The target is a DUF5675 domain-containing protein from unclassified Caudoviricetes.

Target sequence: MSSNPIVYLDRYPSTDQGTLGRLTLPNGVELATIELPDRDNKPRVSRILAGRYRCTKWSSKKFGNVWILHDTKGRSYILIHKGNVAGDTALGFKTHSAGCILVGLKAGLIWGQLAVTNSGSALRKCHEALDEYDEFYIQIEDF

Starting minibinder sequence: QEEAAARLRKLLAAFLREFAKLLKRALRRSRRKNKNNRRYRTIARRMREDFREFRREYRELRRQ

Folding the sequences together gives this model.
């Protein structure tokens, strides 16, 4: 396939403990995701707006080899990386995300809080499906 | 110890009630006739599986 692939993120309804979703990779593998609740695109507390975003490889000591979303209006450094929870900290929930998309193998509960699990394994599946592409798009659809 | 477990069970029970409402919304969306009908059926199916898993975790916690 010579065209850039599209990764699909289908969001569940937003909750105060986060927004679960399903991520469909170009090789047909489906993963779970969690993002922050919908807080009107406010930096560091909200999931980003739905839409289509160009993604490229990104690397840092903190996150390793991951992907960054481009042209995220009003937001910066929105990554796809590992982590388990993305709750509203103002309501006492824990978060590993300030707007990033966290991947896991399935949805679950950690400390009684909505989560994704096996995030390292899920990130490896992302690498298997995506590393061959310099660029791909993510299509994020609100419920 | 027992107080912490009771608090966790209460939080999980409240979560299950709220997630069931979200699942009901997904099921309603899955029955609407529009271009996204298949998508919402898939979402609803997955949410139902997640709900079953959350109920299993709650039952396990309550048994302890």
């Amino acid at each position: 396939m010579s065209s850039n692939p599209i990764v699909y993120l289908d969001r569940y309804p937003s909750t105060d403990q986060g927004t679960l979703g399903r991520l469909t990779l170009p090789n047909g593998v489906e993963l779970a995701t969690i993002e922050l609740p919908d807080r009107d695109n406010k930096p560091r507390v909200s999931r980003i707006l739905a839409g289509r975003y160009r993604c490229t490889k990104w690397s840092s000591k903190k996150f390793g080899n991951v992907w960054i979303l481009h042209d995220t209006k009003g937001r910066s450094y929105i990554l796809i990386h590992k982590g388990n929870v993305a709750g509203d900290t103002a309501l006492g929930f824990k978060t590993h995300s300030a707007g990033c998309i966290l991947v896991g193998l399935k949805a679950g509960l950690i400390w009684g809080q909505l989560a994704v699990t096996n995030s390292g394994s899920a990130l490896r599946k992302c690498h298997e499906a995506l590393d061959e592409y310099d660029e791909f798009y993510i299509q994020i659809e609100d419920f | 110890q027992e107080e912490a477990a009771a608090r966790l069970r209460k939080l999980l029970a409240a979560f299950l009630r709220e997630f069931a409402k979200l699942l009901k919304r997904a099921l309603r969306r899955s029955r609407r006739k529009n271009k996204n009908n298949r998508r919402y059926r898939t979402i609803a199916r997955r949410m139902r599986e997640d709900f079953r898993e959350f109920r299993r975790e709650y039952r396990e916690l309550r048994r302890q």

All structures and binding changes described here are computational predictions, not experimental observations.

## Design 1: R25E+N34H

With R25E+N34H, predicted affinity was lower than for the starting binder. R25, in the binder's first helix, had rested against target P13, while N34 lay in a binder loop with no lasting target contact. Glutamate shortened the side chain and reversed its charge, but the variant could not be placed reliably, and neither swap could be singled out.

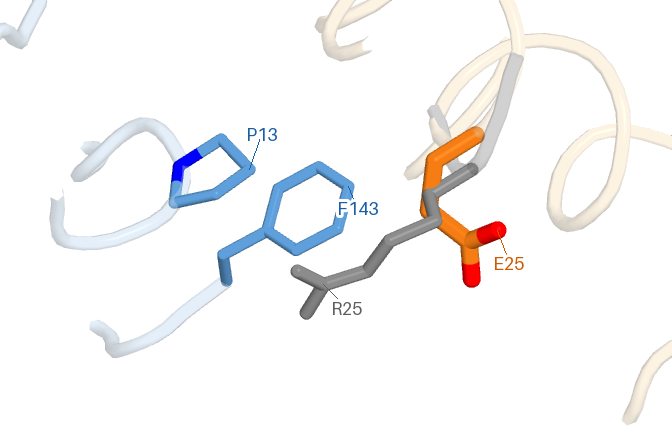
R25E near target P13 and F143, with the old side chain in gray, the new one in orange and target residues in blue. These views use one predicted model apiece and draw its polar contacts as dashes; the text follows the consensus of the predictions, so the two can differ.

## Design 2: L12Y

L12Y, in the first helix, was expected to reduce affinity. The leucine had made a hydrophobic contact with L109 on a target strand. No dependable complex emerged with tyrosine, whose larger, rigid ring and polar hydroxyl may have suited this spot poorly.

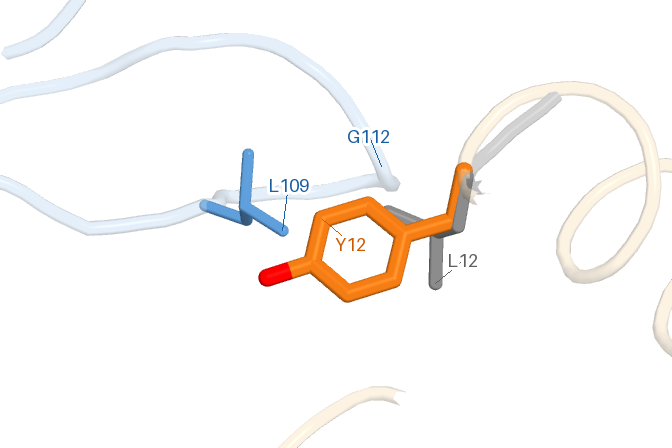
L12Y overlaid on the earlier pose, beside target L109 and G112.

## Design 3: S30I

S30I was predicted to be tolerated, with little change in affinity. The serine, in the first helix, had no steady partner, whereas isoleucine reached the target's terminal F143. Other contacts shifted in both directions: binder F54 gained target L20, for example, while binder F15 lost target L109. The gains and losses may have cancelled, and the starting binder was retained.

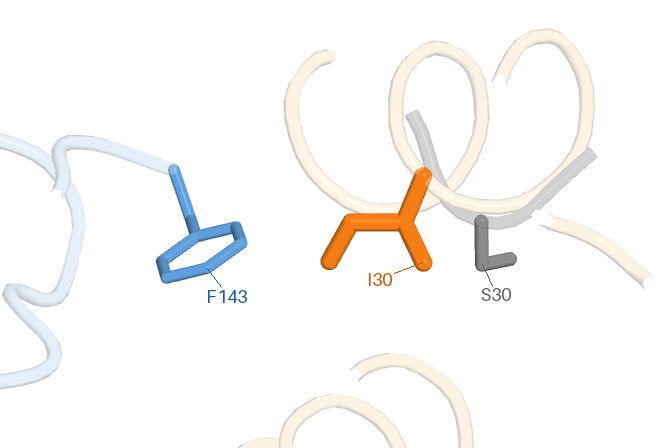
S30I beside target F143, with the old binder overlaid on the new pose.

## Design 4: L12R+R46K

Computed binding went down with L12R+R46K. The first swap put a charge where leucine had touched the hydrophobic target L109. The second shortened an arginine in the second helix that had formed a salt bridge with target E30 while lying close to the like-charged target R22. The resulting pose was uncertain, and either swap could have contributed.

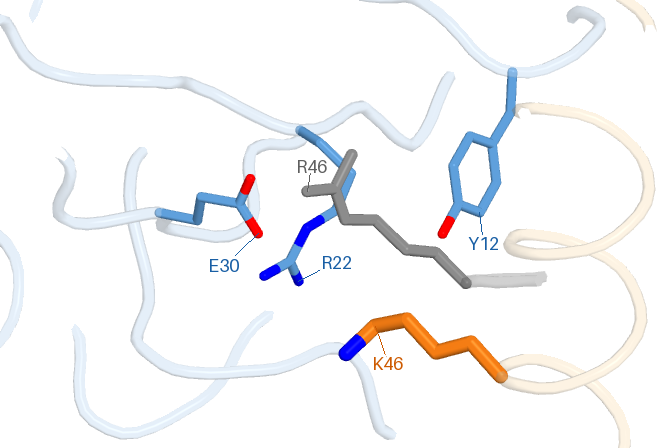
R46K overlaid on the earlier pose, near target Y12, R22 and E30.

## Design 5: R46A+F54L

R46A+F54L was predicted to be damaging. Alanine removed both the attraction to target E30 and the possible repulsion from target R22. Leucine replaced a ring in the second helix that had covered target A107, G108, L109 and L114. With no trustworthy pose, the effects of the two swaps could not be separated.

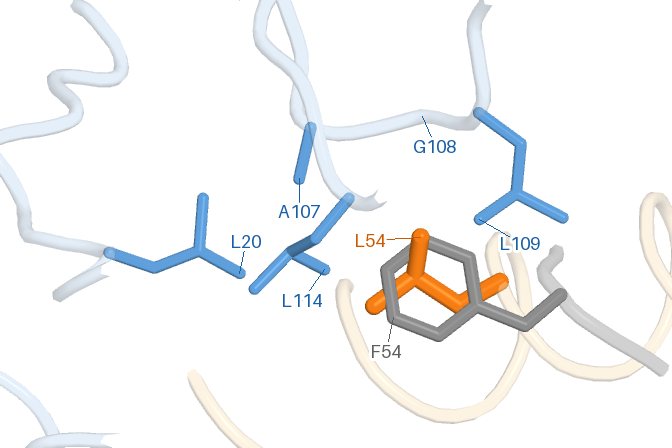
F54L with target L20, A107, G108, L109 and L114.

## Design 6: A26M+D50Q

Predicted affinity decreased sharply with A26M+D50Q. Binder A26 had sat against target F143, and binder D50, in the second helix, had hydrogen-bonded to target Y12. The model found no convincing arrangement for the variant. Both new side chains were longer, so crowding or a disturbed hydrogen bond was a plausible cause.

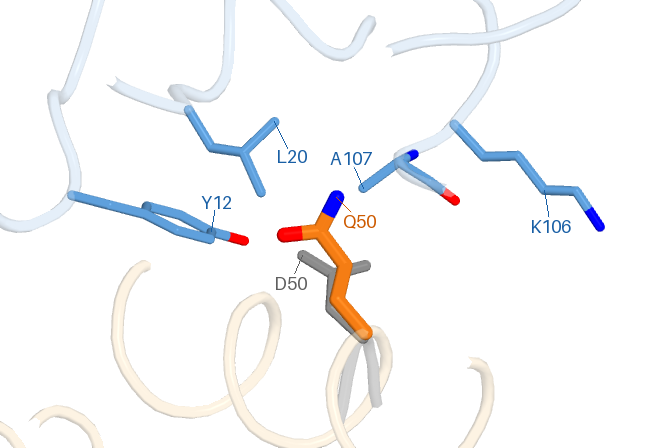
D50Q overlaid on the earlier pose, near target Y12, L20, K106 and A107.

## Design 7: R25E+D50Y

For R25E+D50Y, predicted affinity was much lower. Tyrosine put a bulky ring in place of the small carboxylate that had bonded to target Y12, and the binding mode became unclear. R25E had accompanied a smaller loss in design 1, so suspicion fell on position 50, although D50 was never changed alone.

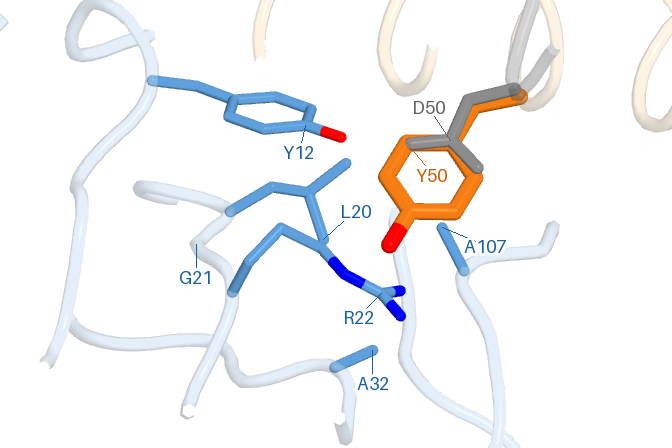
D50Y overlaid on the earlier pose, among target Y12, L20, G21, R22, A32 and A107.

## Design 8: M47Y

M47Y was expected to reduce affinity greatly. This methionine in the second helix had nestled against Y12 and P13 in a target loop. The variant had no well-defined pose, perhaps because a rigid ring could not follow a surface to which flexible methionine had adapted.

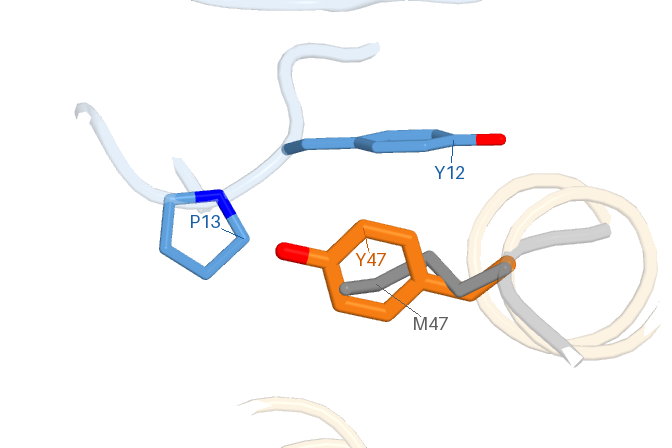
M47Y overlaid on the earlier pose, beside target Y12 and P13.

## Design 9: T42R+R46A

With T42R+R46A, predicted affinity increased. T42, in the second helix, had made no consistent contact, but arginine there formed a salt bridge with target D10. A46 gave up the bridge to target E30, no longer held a positive charge near target R22, and touched target Y12. Moving the charge one helical turn may have preserved attraction while easing repulsion, though neither swap was tested alone. Both were carried forward in the best design so far.

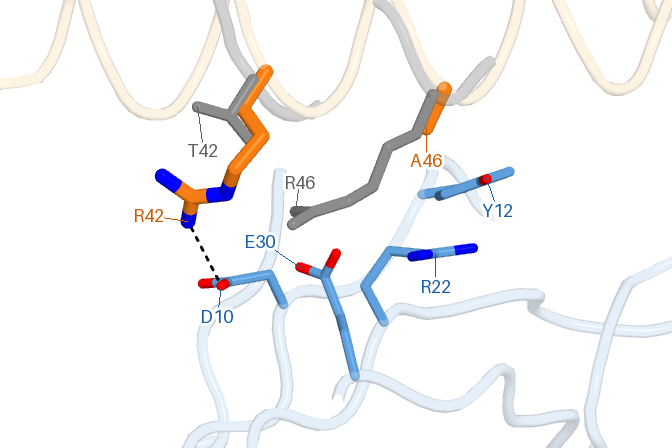
T42R+R46A with target D10, Y12, R22 and E30.

## Design 10: E57T

E57T was predicted to be advantageous. The glutamate, late in the second helix, had hydrogen-bonded to the backbone of target L109. Threonine lay against that leucine instead, and binder R25 regained contact with target P13. A compact, uncharged side chain may have suited this hydrophobic patch better, and the swap was kept.

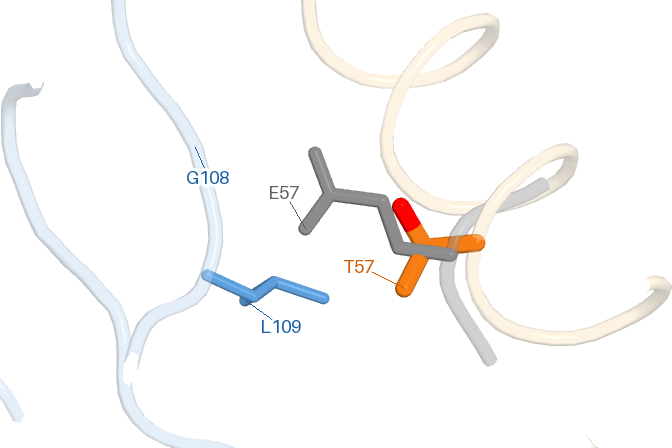
E57T beside target G108 and L109.

## Design 11: K10A

Computed binding went down after K10A, relative to design 10. Neither residue at this position in the first helix touched the target consistently. Binder L12, R25 and R29 lost contacts with target G112, P13 and F143, respectively, but the contacts did not reveal how the swap caused this.

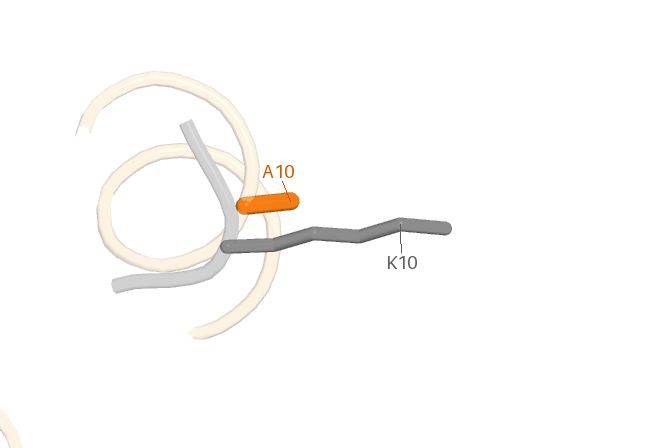
K10A, with no target residue close enough to be drawn.

## Design 12: F15G+A46G

F15G+A46G was predicted to be severely damaging. Binder F15, in the first helix, had leaned on target Q17 and L114, and binder A46 on target Y12 and R22. The variant could not be positioned with any certainty. Glycine removed both side chains and tends to destabilize helices, so packing and folding may both have suffered.

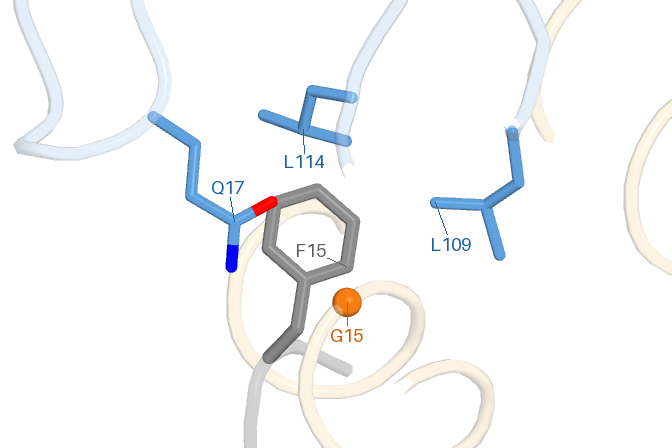
F15G near target Q17, L109 and L114.

## Design 13: F19Y

Predicted affinity was higher with F19Y. The phenylalanine, in the first helix, had contacted target Y12, whereas tyrosine settled against target T15, L20 and L114. Nearby, binder F15 gained target T15, and binder L23 and A26 gained target P13, although some other contacts were lost. No hydrogen bond appeared for the new hydroxyl, so the benefit may have come from reseating the helix. This became the best design so far.

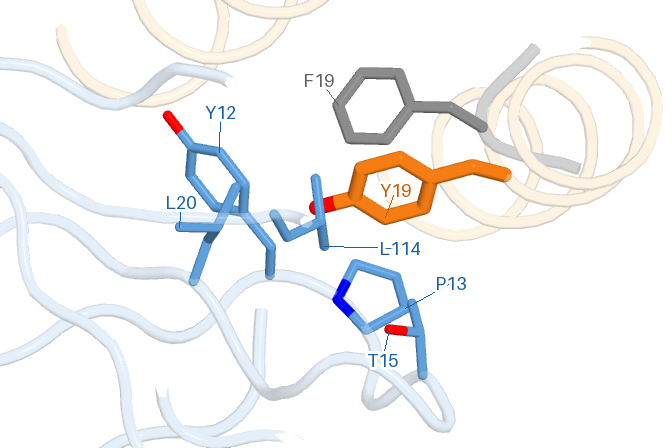
F19Y among target Y12, P13, T15, L20 and L114.

## Design 14: Q1M+L23I

Q1M+L23I left predicted affinity essentially unchanged. The binder's first residue had no stable target contact in either form. At binder position 23, isoleucine only grazed target P13, which leucine had met more fully, suggesting some latitude in that contact. Neither swap was kept.

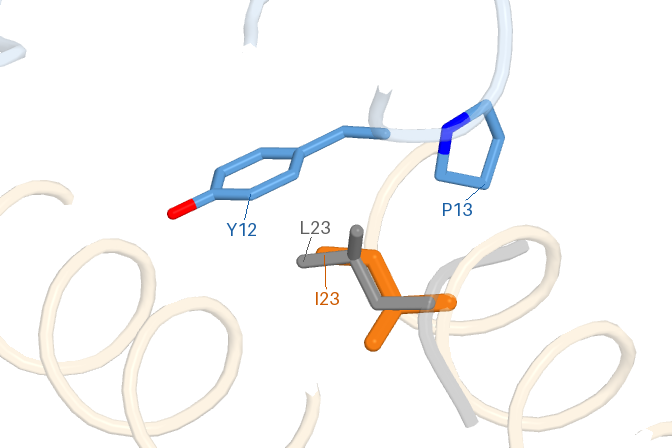
L23I near target Y12 and P13.

## Design 15: F15K

Computed binding went down steeply with F15K. The ring had packed against target T15, Q17 and L114, but lysine merely brushed target Q17, F93 and G112. Binder Y19 and L23 also lost their contacts with target T15 and P13, respectively. Together with design 12, this suggested a need for a broad nonpolar side chain here.

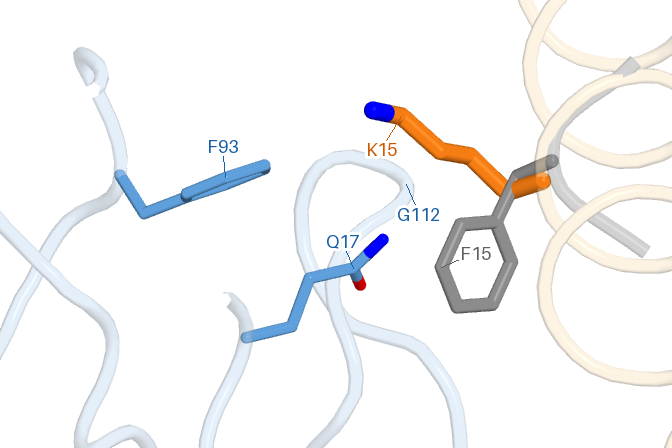
F15K near target Q17, F93 and G112, with the old binder overlaid on the new pose.

## Design 16: R48L

R48L was expected to reduce affinity. Neither side chain at this position in the second helix engaged the target steadily. Binder A26 and R29 gained target F143, while binder F15 lost target T15 and binder Y19 lost both target T15 and L20. The effect seemed indirect, and its cause remained unclear.

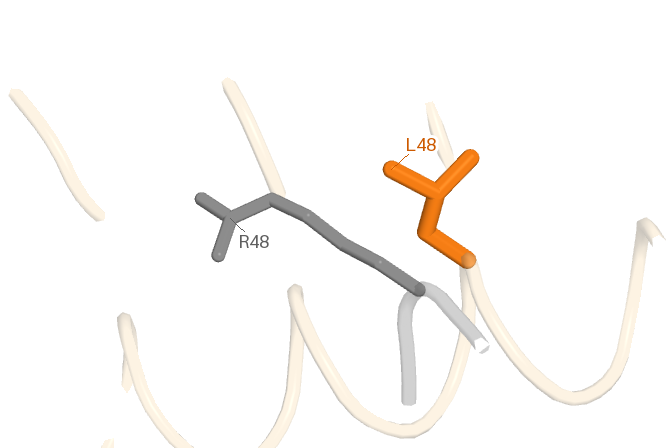
R48L, with no target residue near enough to be shown.

## Design 17: F54L

With F54L, predicted affinity decreased greatly. The phenylalanine had spanned target L20, A107, G108, L109 and L114, and without it no reliable complex was obtained. Leucine was still hydrophobic but probably too small and the wrong shape to cover this strand surface. The result also suggested that F54L had contributed to the loss in design 5.

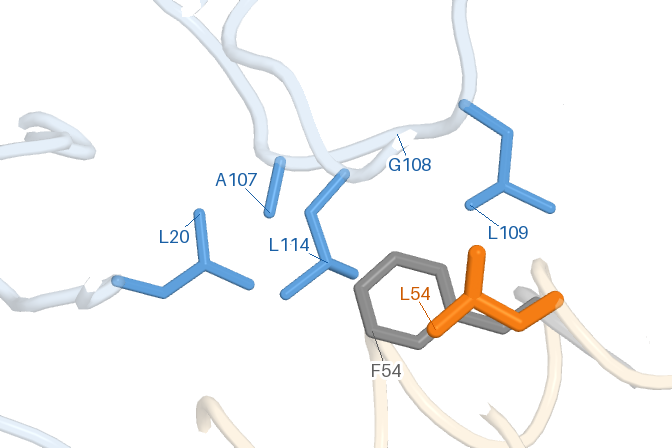
F54L overlaid on the earlier pose, with target L20, A107, G108, L109 and L114.

## What the predictions favored

Design 13 was the best overall. It carried F19Y+T42R+R46A+E57T, had a confidently modelled interface, and was predicted to bind far more strongly than the starting binder.

Final sequence: QEEAAARLRKLLAAFLREYAKLLKRALRRSRRKNKNNRRYRRIARAMREDFREFRRTYRELRRQ

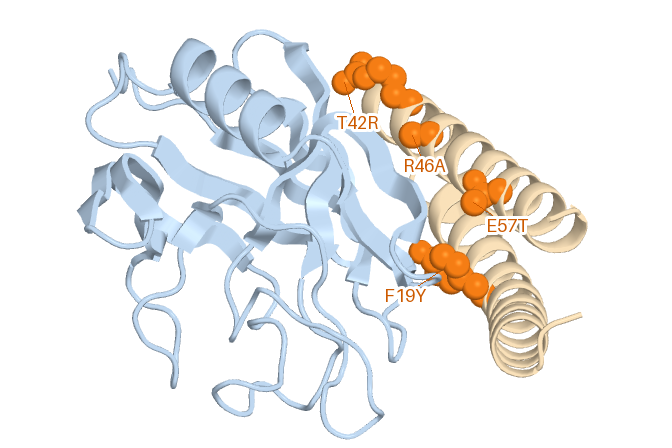
The final complex, with the target in pale blue, the binder in pale orange and side chains that differ from the start as orange spheres.

The predictions favored aromatic side chains at binder positions 15, 19 and 54, covering the target surface around L114. Phenylalanine suited 15 and 54, and tyrosine suited 19. Target L109 was best served by binder L12 and the compact, neutral T57. Around target Y12, the preferred binder residues were flexible M47 and the short hydrogen-bonding D50.

At the target's charged patch, binder R39 paired with target D10 and E141, and binder R42 with target E30 in the final model. The favored combination placed a small, neutral binder A46 beside target R22.

The predictions argued against leucine at binder position 54, lysine at 15, and tyrosine at 12 or 47. Longer side chains at 50 and glycines in the helices were also disfavored, though only in paired swaps. Even binder K10 and R48, which had no steady target contact, were better left in place than changed to alanine and leucine.